# A minibinder for a plant thioredoxin

Our target is a thioredoxin from the Pentapetalae, a group of flowering plants. Thioredoxins reduce disulfide bonds in other proteins using a pair of active-site cysteines.

Here is the target sequence: MAEKSQVITCHTVQSWKQQLLKGKQSDKLIVVDFTAAWCGPCRAIAPVFVELAEKMSNVIFLKVDVDKLTTVAAEWGVSALPCFMFLKNGNVVDRFVGARKDALRKLVLHHA

And here is the 78-residue starting binder: QAALDVFESLSDEEKEEIGQKYMAKNRKRWQRRMIRRWERENGGDPDVPVYSSPEEFRELKDGMRRIAAEEAAERAAQ

This is the structural model for those sequences.
């Protein structure tokens, strides 16, 4: 199978803003995983996020490490990890916290 | 807080730099607090989110604001 979507890790504010613009210009759902390397629950749900990214090529899946993009995490009110946000046209249409695998699957399918 | 106006007026890129400076000084303490809370209160259960208290989240934001104000004052003195 030739084509494969991947989780995009945002390493800079610039790349984060570029992905938000890409989603807005293409009218695609963006799903953001706010995470940290030391976060056990974040590691537990990461395979599901990767799986969904591989299956849902018309959805943009972003990963933001809150230790690296601290001001983005603070601006977006991320005080608990993992935090998943669902964006359309730069607006949050849904969010939840925790390694809730079924919620992640349901909400990606619902908003896609 | 006197530092709020400086930080909030910065570009996103300038804010990124401030956040990186804050975490260069504070990441181990921040990480340790959150992991210890998760282990103590929840036994390290991977189904439970890892969170900061309201006071800790405020401390993080205030720390970044303080760095921004210090740098603005330094620039104004030059």

The site runs from the target's active-site residues W38 to P41, across the loops at G77 to L81 and G98 to R100, to the helices carrying T70 to A74 and V13. The binder meets it with two helices and the loop between them. Every structure and effect we discuss is computed, and none is measured.

We compare each mutant with the baseline, the best design up to that point.

## The binder's loop and flanking helices

We begin with V48→I in the loop, where the valine only grazes target P41. This is predicted to destabilize the complex severely. No reliable binding geometry emerges, which so marginal a contact does not explain.

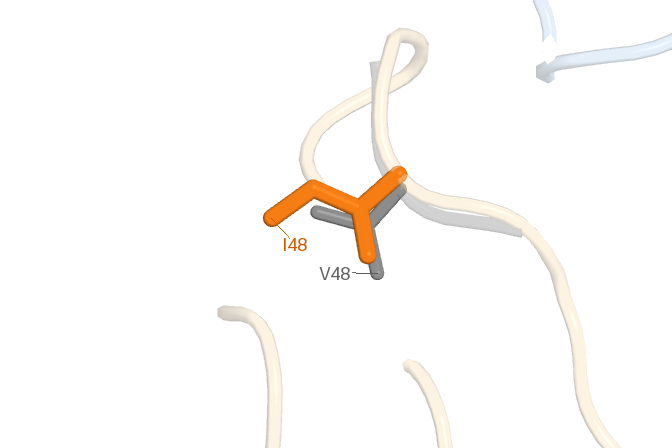
V48→I, with no target residue near enough to draw; close-ups show the old side chain in gray, the new one in orange and target residues in blue. The close-ups each come from a single predicted structure, whose polar contacts are dashed; the text goes by what most predictions agree on, which may be fewer bonds.

Further along the loop comes S52→L. The serine pairs its backbone with that of target S79 and makes an additional hydrogen bond to the same backbone. The modelled interaction gets stronger, and L52 joins the baseline. Only the backbone pairing remains, and binder L60 leaves target T70. The serine hydroxyl seems dispensable, though the contacts do not reveal why leucine helps.

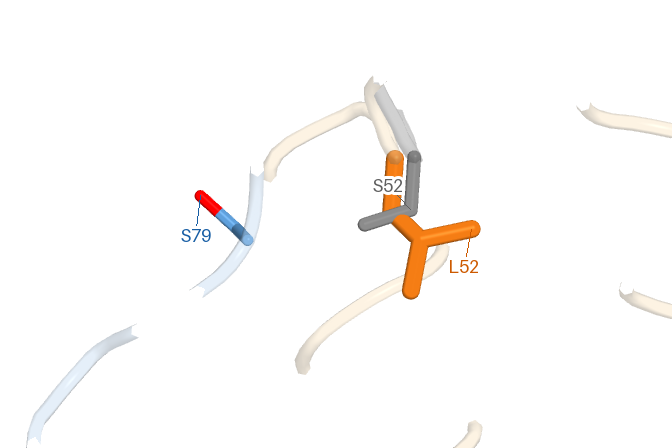
S52→L beside target S79.

In the first helix, I35→P replaces an isoleucine lying against target W38. The mutant is predicted to bind worse. Proline still touches that tryptophan, and binder W30 joins it, but binder R27, M34 and F57 lose target D67, W38 and V78, respectively. Lacking an amide hydrogen, proline probably distorts the helix.

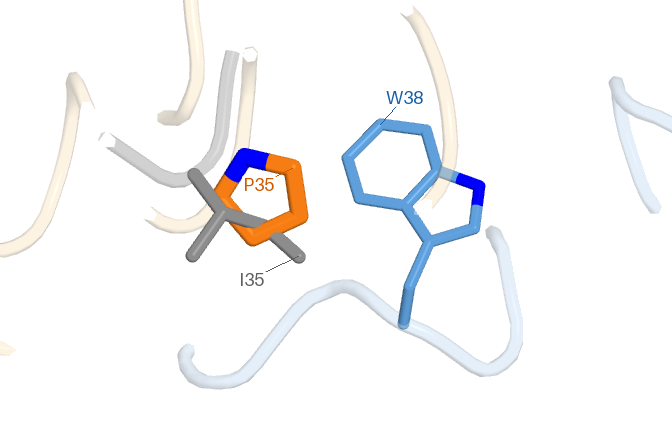
I35→P beside target W38.

In the second helix, M64→A shortens a methionine that rests on target T70. We expect this to reduce affinity sharply. The binder has no dependable placement, perhaps because a methyl group cannot fill the space between the helix and the target.

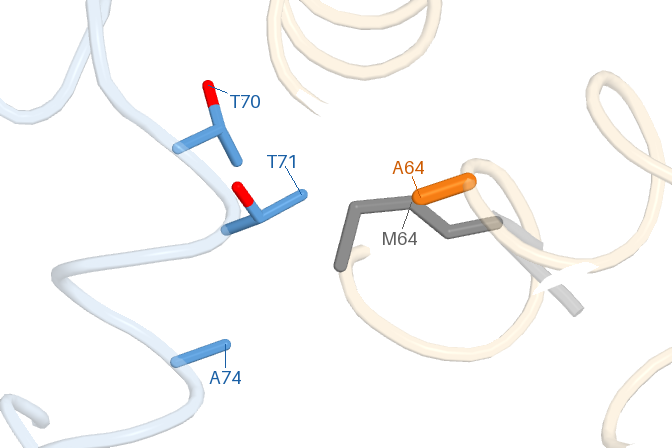
M64→A with target T70, T71 and A74.

Back in the first helix is E16→N. The glutamate touches target T12 and V13 and hydrogen-bonds to the V13 backbone. The mutation is predicted to weaken binding. Asparagine keeps only the V13 contact, although binder Q20 gains a hydrogen bond to the backbone of target K68. The side chain may simply be too short.

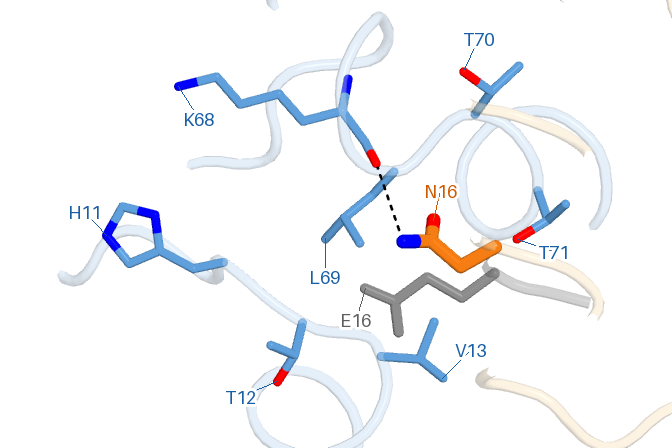
E16→N with nearby target residues, including T12, V13 and L69.

## The target's active-site face and the patch around A74

Now consider V50→Y in the loop. The valine touches target W38 and P41 and pairs its backbone with target L81. This is predicted to stabilize the complex, so we carry Y50 forward. Tyrosine keeps those interactions and reaches target C39, while binder P46 gains a backbone hydrogen bond with target A99. The larger side chain plausibly covers this mostly nonpolar surface more fully.

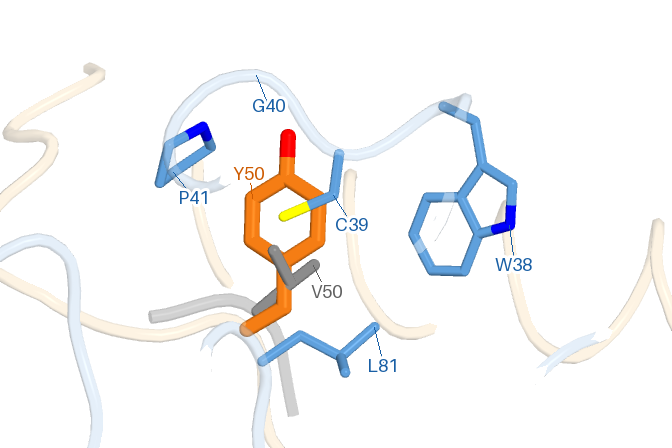
V50→Y with target W38, C39, G40, P41 and L81.

K61→S changes a second-helix lysine that lies against target A74. The modelled interaction gets much weaker. Serine makes no lasting contact, and binder E16 loses its hydrogen bond to target V13. Lysine's long hydrocarbon stem is probably what suits the alanine.

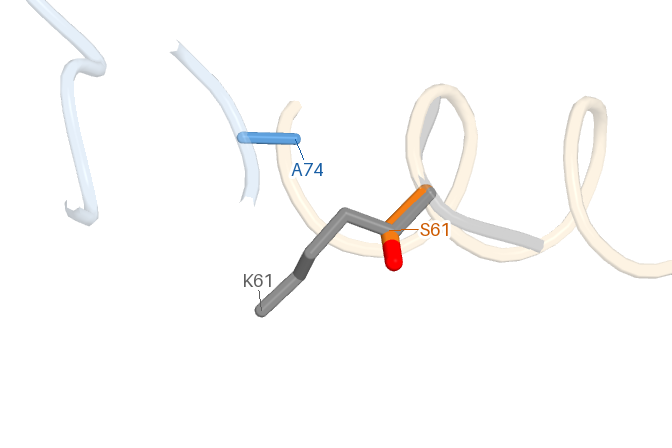
K61→S beside target A74.

One helical turn earlier, F57→Y adds a hydroxyl to a ring nestled against target A74, G77, V78 and S79. The mutant is predicted to bind far worse. Its position on the target is uncertain, which suggests little tolerance for extra bulk or polarity here.

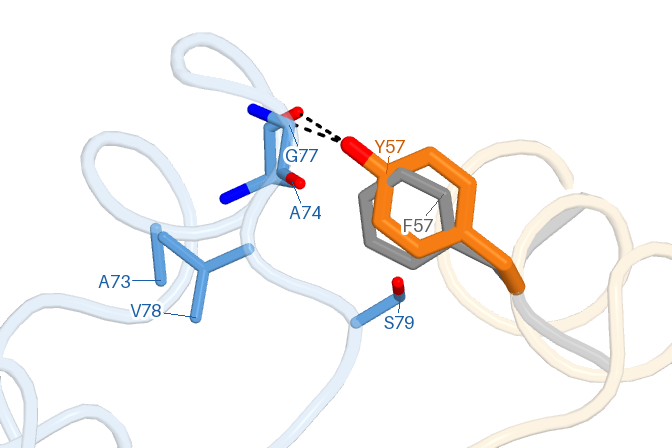
F57→Y with target A73, A74 and G77 to S79.

In the loop, P46→I replaces the proline that touches target P41 and bonds to the A99 backbone. A large drop in affinity is expected. Isoleucine retains the P41 contact, but the A99 bond disappears, as does the bond from binder E16 to target V13. Proline's rigidity may hold its carbonyl in position.

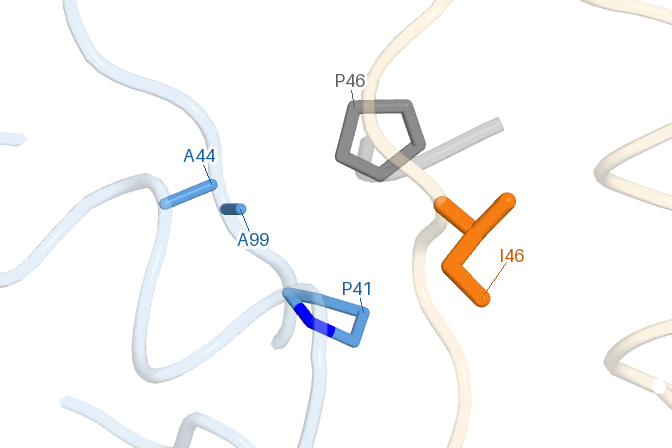
P46→I with target P41, A44 and A99.

F57→K exchanges the ring covering target A74 and G77 to S79 for a flexible, charged chain. This is predicted to destabilize the complex greatly. No convincing arrangement appears; burying a charge in this uncharged patch would probably be costly.

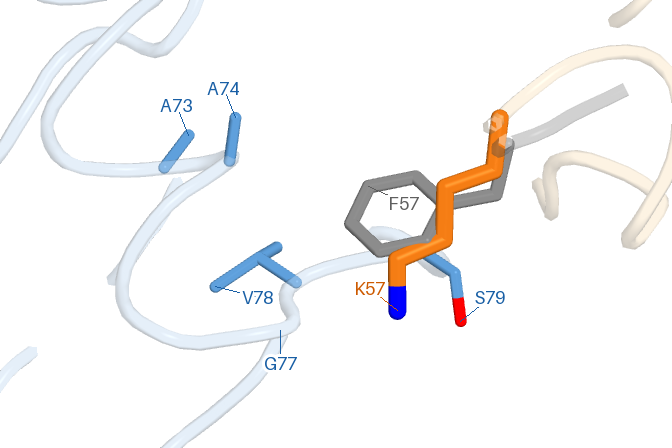
F57→K with target A73, A74 and G77 to S79.

With M34→R, we alter a first-helix methionine that leans on target W38. Predicted binding weakens dramatically, and the model cannot place the binder with confidence. Arginine can stack on tryptophan, but this spot seems to prefer a smaller, neutral side chain.

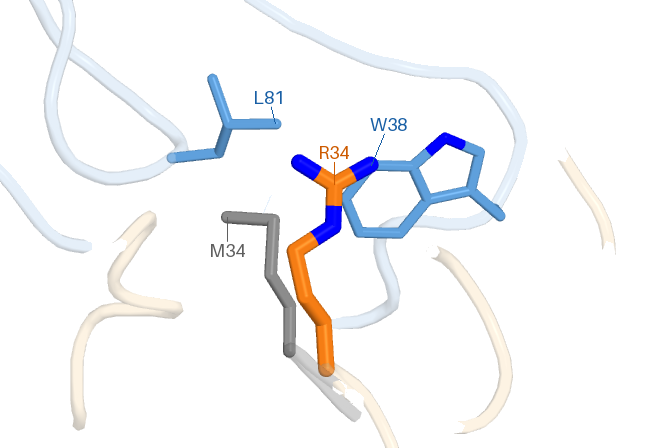
M34→R with target W38 and L81.

Y50→F removes the hydroxyl from the loop tyrosine that covers target W38, C39 and P41. The mutant is predicted to bind less well. Those contacts and the L81 backbone pairing all survive, and binder M64 gains target T71. The hydroxyl apparently contributes something that the contacts do not explain.

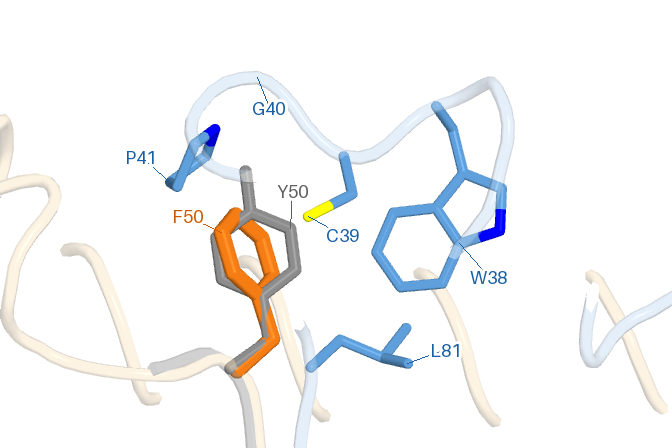
Y50→F with target W38, C39, G40, P41 and L81.

F57→N puts a small amide in place of the ring at target A74 and G77 to S79. The modelled interaction becomes far weaker, with no trustworthy binding mode. Asparagine likely offers too little nonpolar surface.

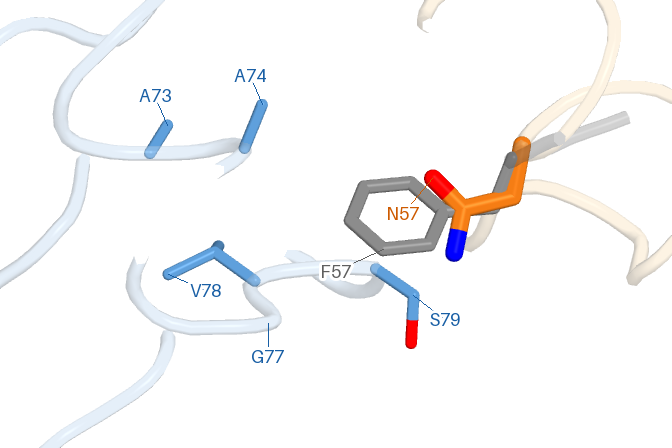
F57→N with target A73, A74 and G77 to S79.

Q31→I changes a first-helix glutamine that also rests on target W38. This is expected to reduce affinity. Isoleucine keeps the contact, binder R27 forms a salt bridge with target D67, and binder M64 reaches target T71. None of that accounts for the decline, but a more hydrophobic neighbor for tryptophan is not automatically better.

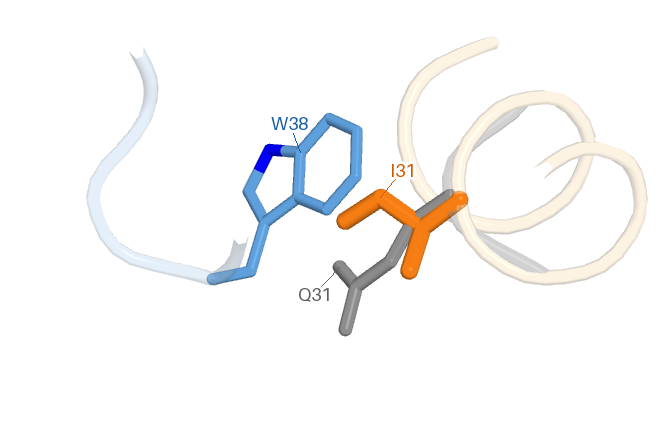
Q31→I beside target W38.

## From target R100 across the site to V13

D47→E lengthens a loop aspartate that only brushes target V97 to R100. The mutation is expected to enhance affinity, and E47 enters the baseline. Glutamate now lies against target R100. Its extra methylene probably brings it within reach, and the opposite charges may help, although no salt bridge is seen.

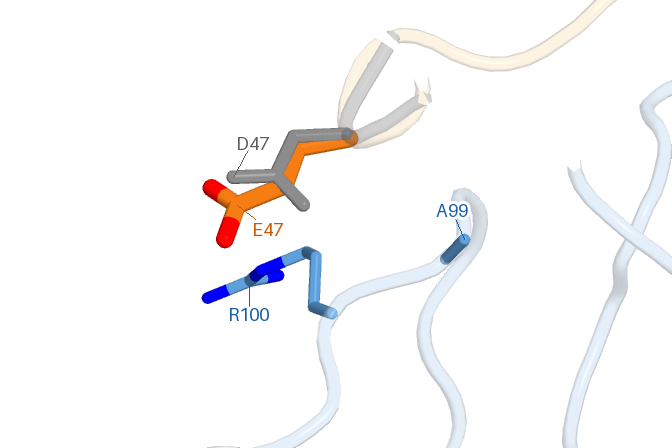
D47→E with target A99 and R100.

For E16→M, the first-helix glutamate now touches target T12, V13 and L69, and bonds to the V13 backbone. Predicted binding is essentially unchanged, so we keep glutamate. Methionine preserves the contacts without the hydrogen bond. Taken with the asparagine mutant, this suggests that length matters more than charge.

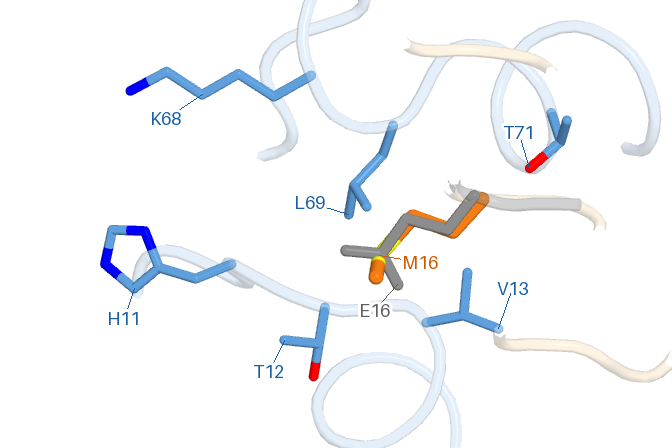
E16→M with nearby target residues, including T12, V13 and L69.

We try F57→Y on this baseline, where the ring still meets target A74 and G77 to S79. It is again predicted to weaken binding greatly. This time we can see tyrosine bonding to the backbone of target A74 while losing V78. Binder Y50 gains a bond to the backbone of target G40, but binder E16 loses its V13 bond and E47 leaves R100. Accommodating the hydroxyl may shift the whole binder.

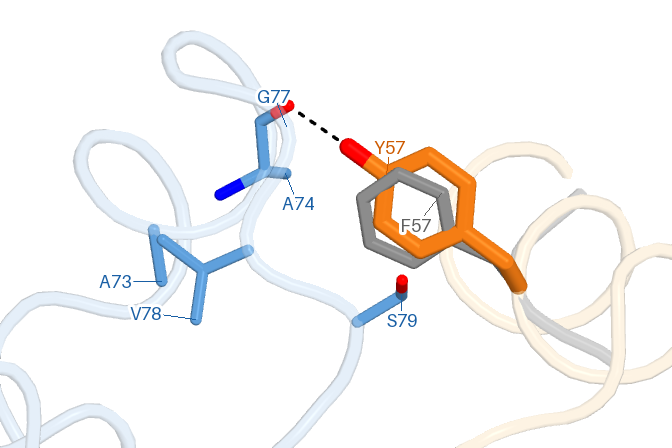
F57→Y in the E47 background, with target A73, A74 and G77 to S79.

F57→K is also repeated, replacing the same ring at target A74 and G77 to S79. The mutant is predicted to bind much worse, and its placement is unresolved. Like the other replacements, it points to a patch that needs a close nonpolar fit.

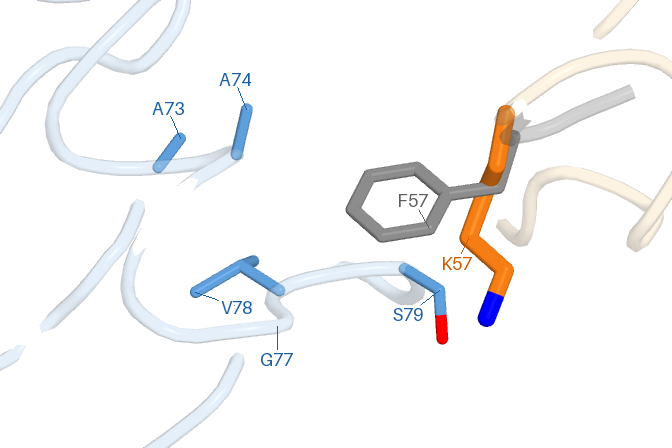
F57→K in the E47 background, with target A73, A74 and G77 to S79.

P49→L replaces the loop proline that sits on target V97 and G98. This is predicted to destabilize the complex substantially. Leucine moves to target W38 and C39 and pairs with the L81 backbone, the role Y50 has in the baseline. Binder D45 gains a salt bridge with target R100, and binder E47 touches and backbone-bonds to target A99. Meanwhile, binder F7 and K15 lose target T71, and E16 loses T12. The loop appears to slip by one residue, suggesting that proline sets its register.

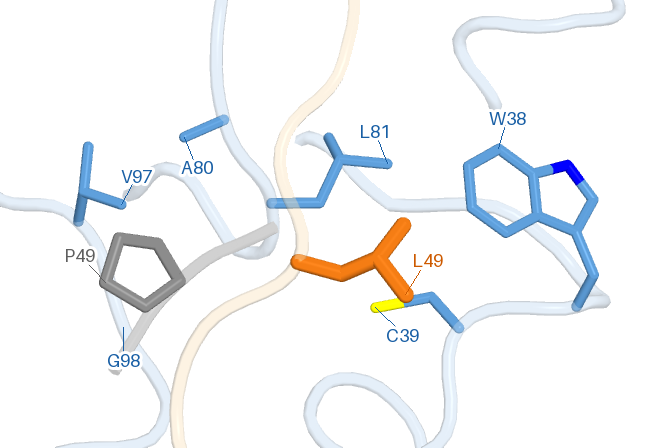
P49→L with target W38, C39, A80, L81, V97 and G98.

## The assembled interface

The best design overall carries D47→E/V50→Y/S52→L, all in the loop. It is predicted to bind far better than the starting design, with a confidently modelled interface.

Its sequence is: QAALDVFESLSDEEKEEIGQKYMAKNRKRWQRRMIRRWERENGGDPEVPYYLSPEEFRELKDGMRRIAAEEAAERAAQ

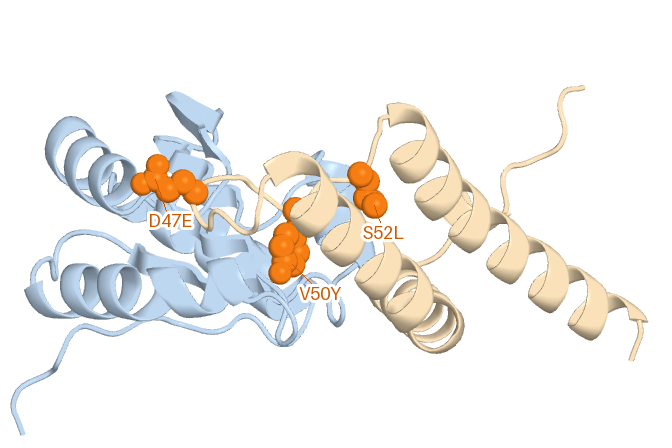
The final complex, with the target in pale blue, the binder in pale orange and the side chains that differ from the start as orange spheres.

So what does this thioredoxin want? The predictions favor a loop that pairs its backbone with target A99, L81 and S79 through binder positions 46, 50 and 52. They favor prolines at 46 and 49, glutamate at 47 to reach target R100, valine over isoleucine at 48, tyrosine at 50 and leucine at 52.

On the helices, they favor binder Q31, M34 and I35 around target W38, and phenylalanine at 57 against target A74 and G77 to S79. Long side chains are preferred at binder 16, 61 and 64, reaching target V13, A74 and the T70 and T71 pair, respectively.

They argue against polar groups at binder 57, arginine at 34, proline at 35, shortening the long side chains and replacing either of those loop prolines. A new hydrogen bond or salt bridge is not enough by itself: several mutants gain one and are still predicted to bind worse.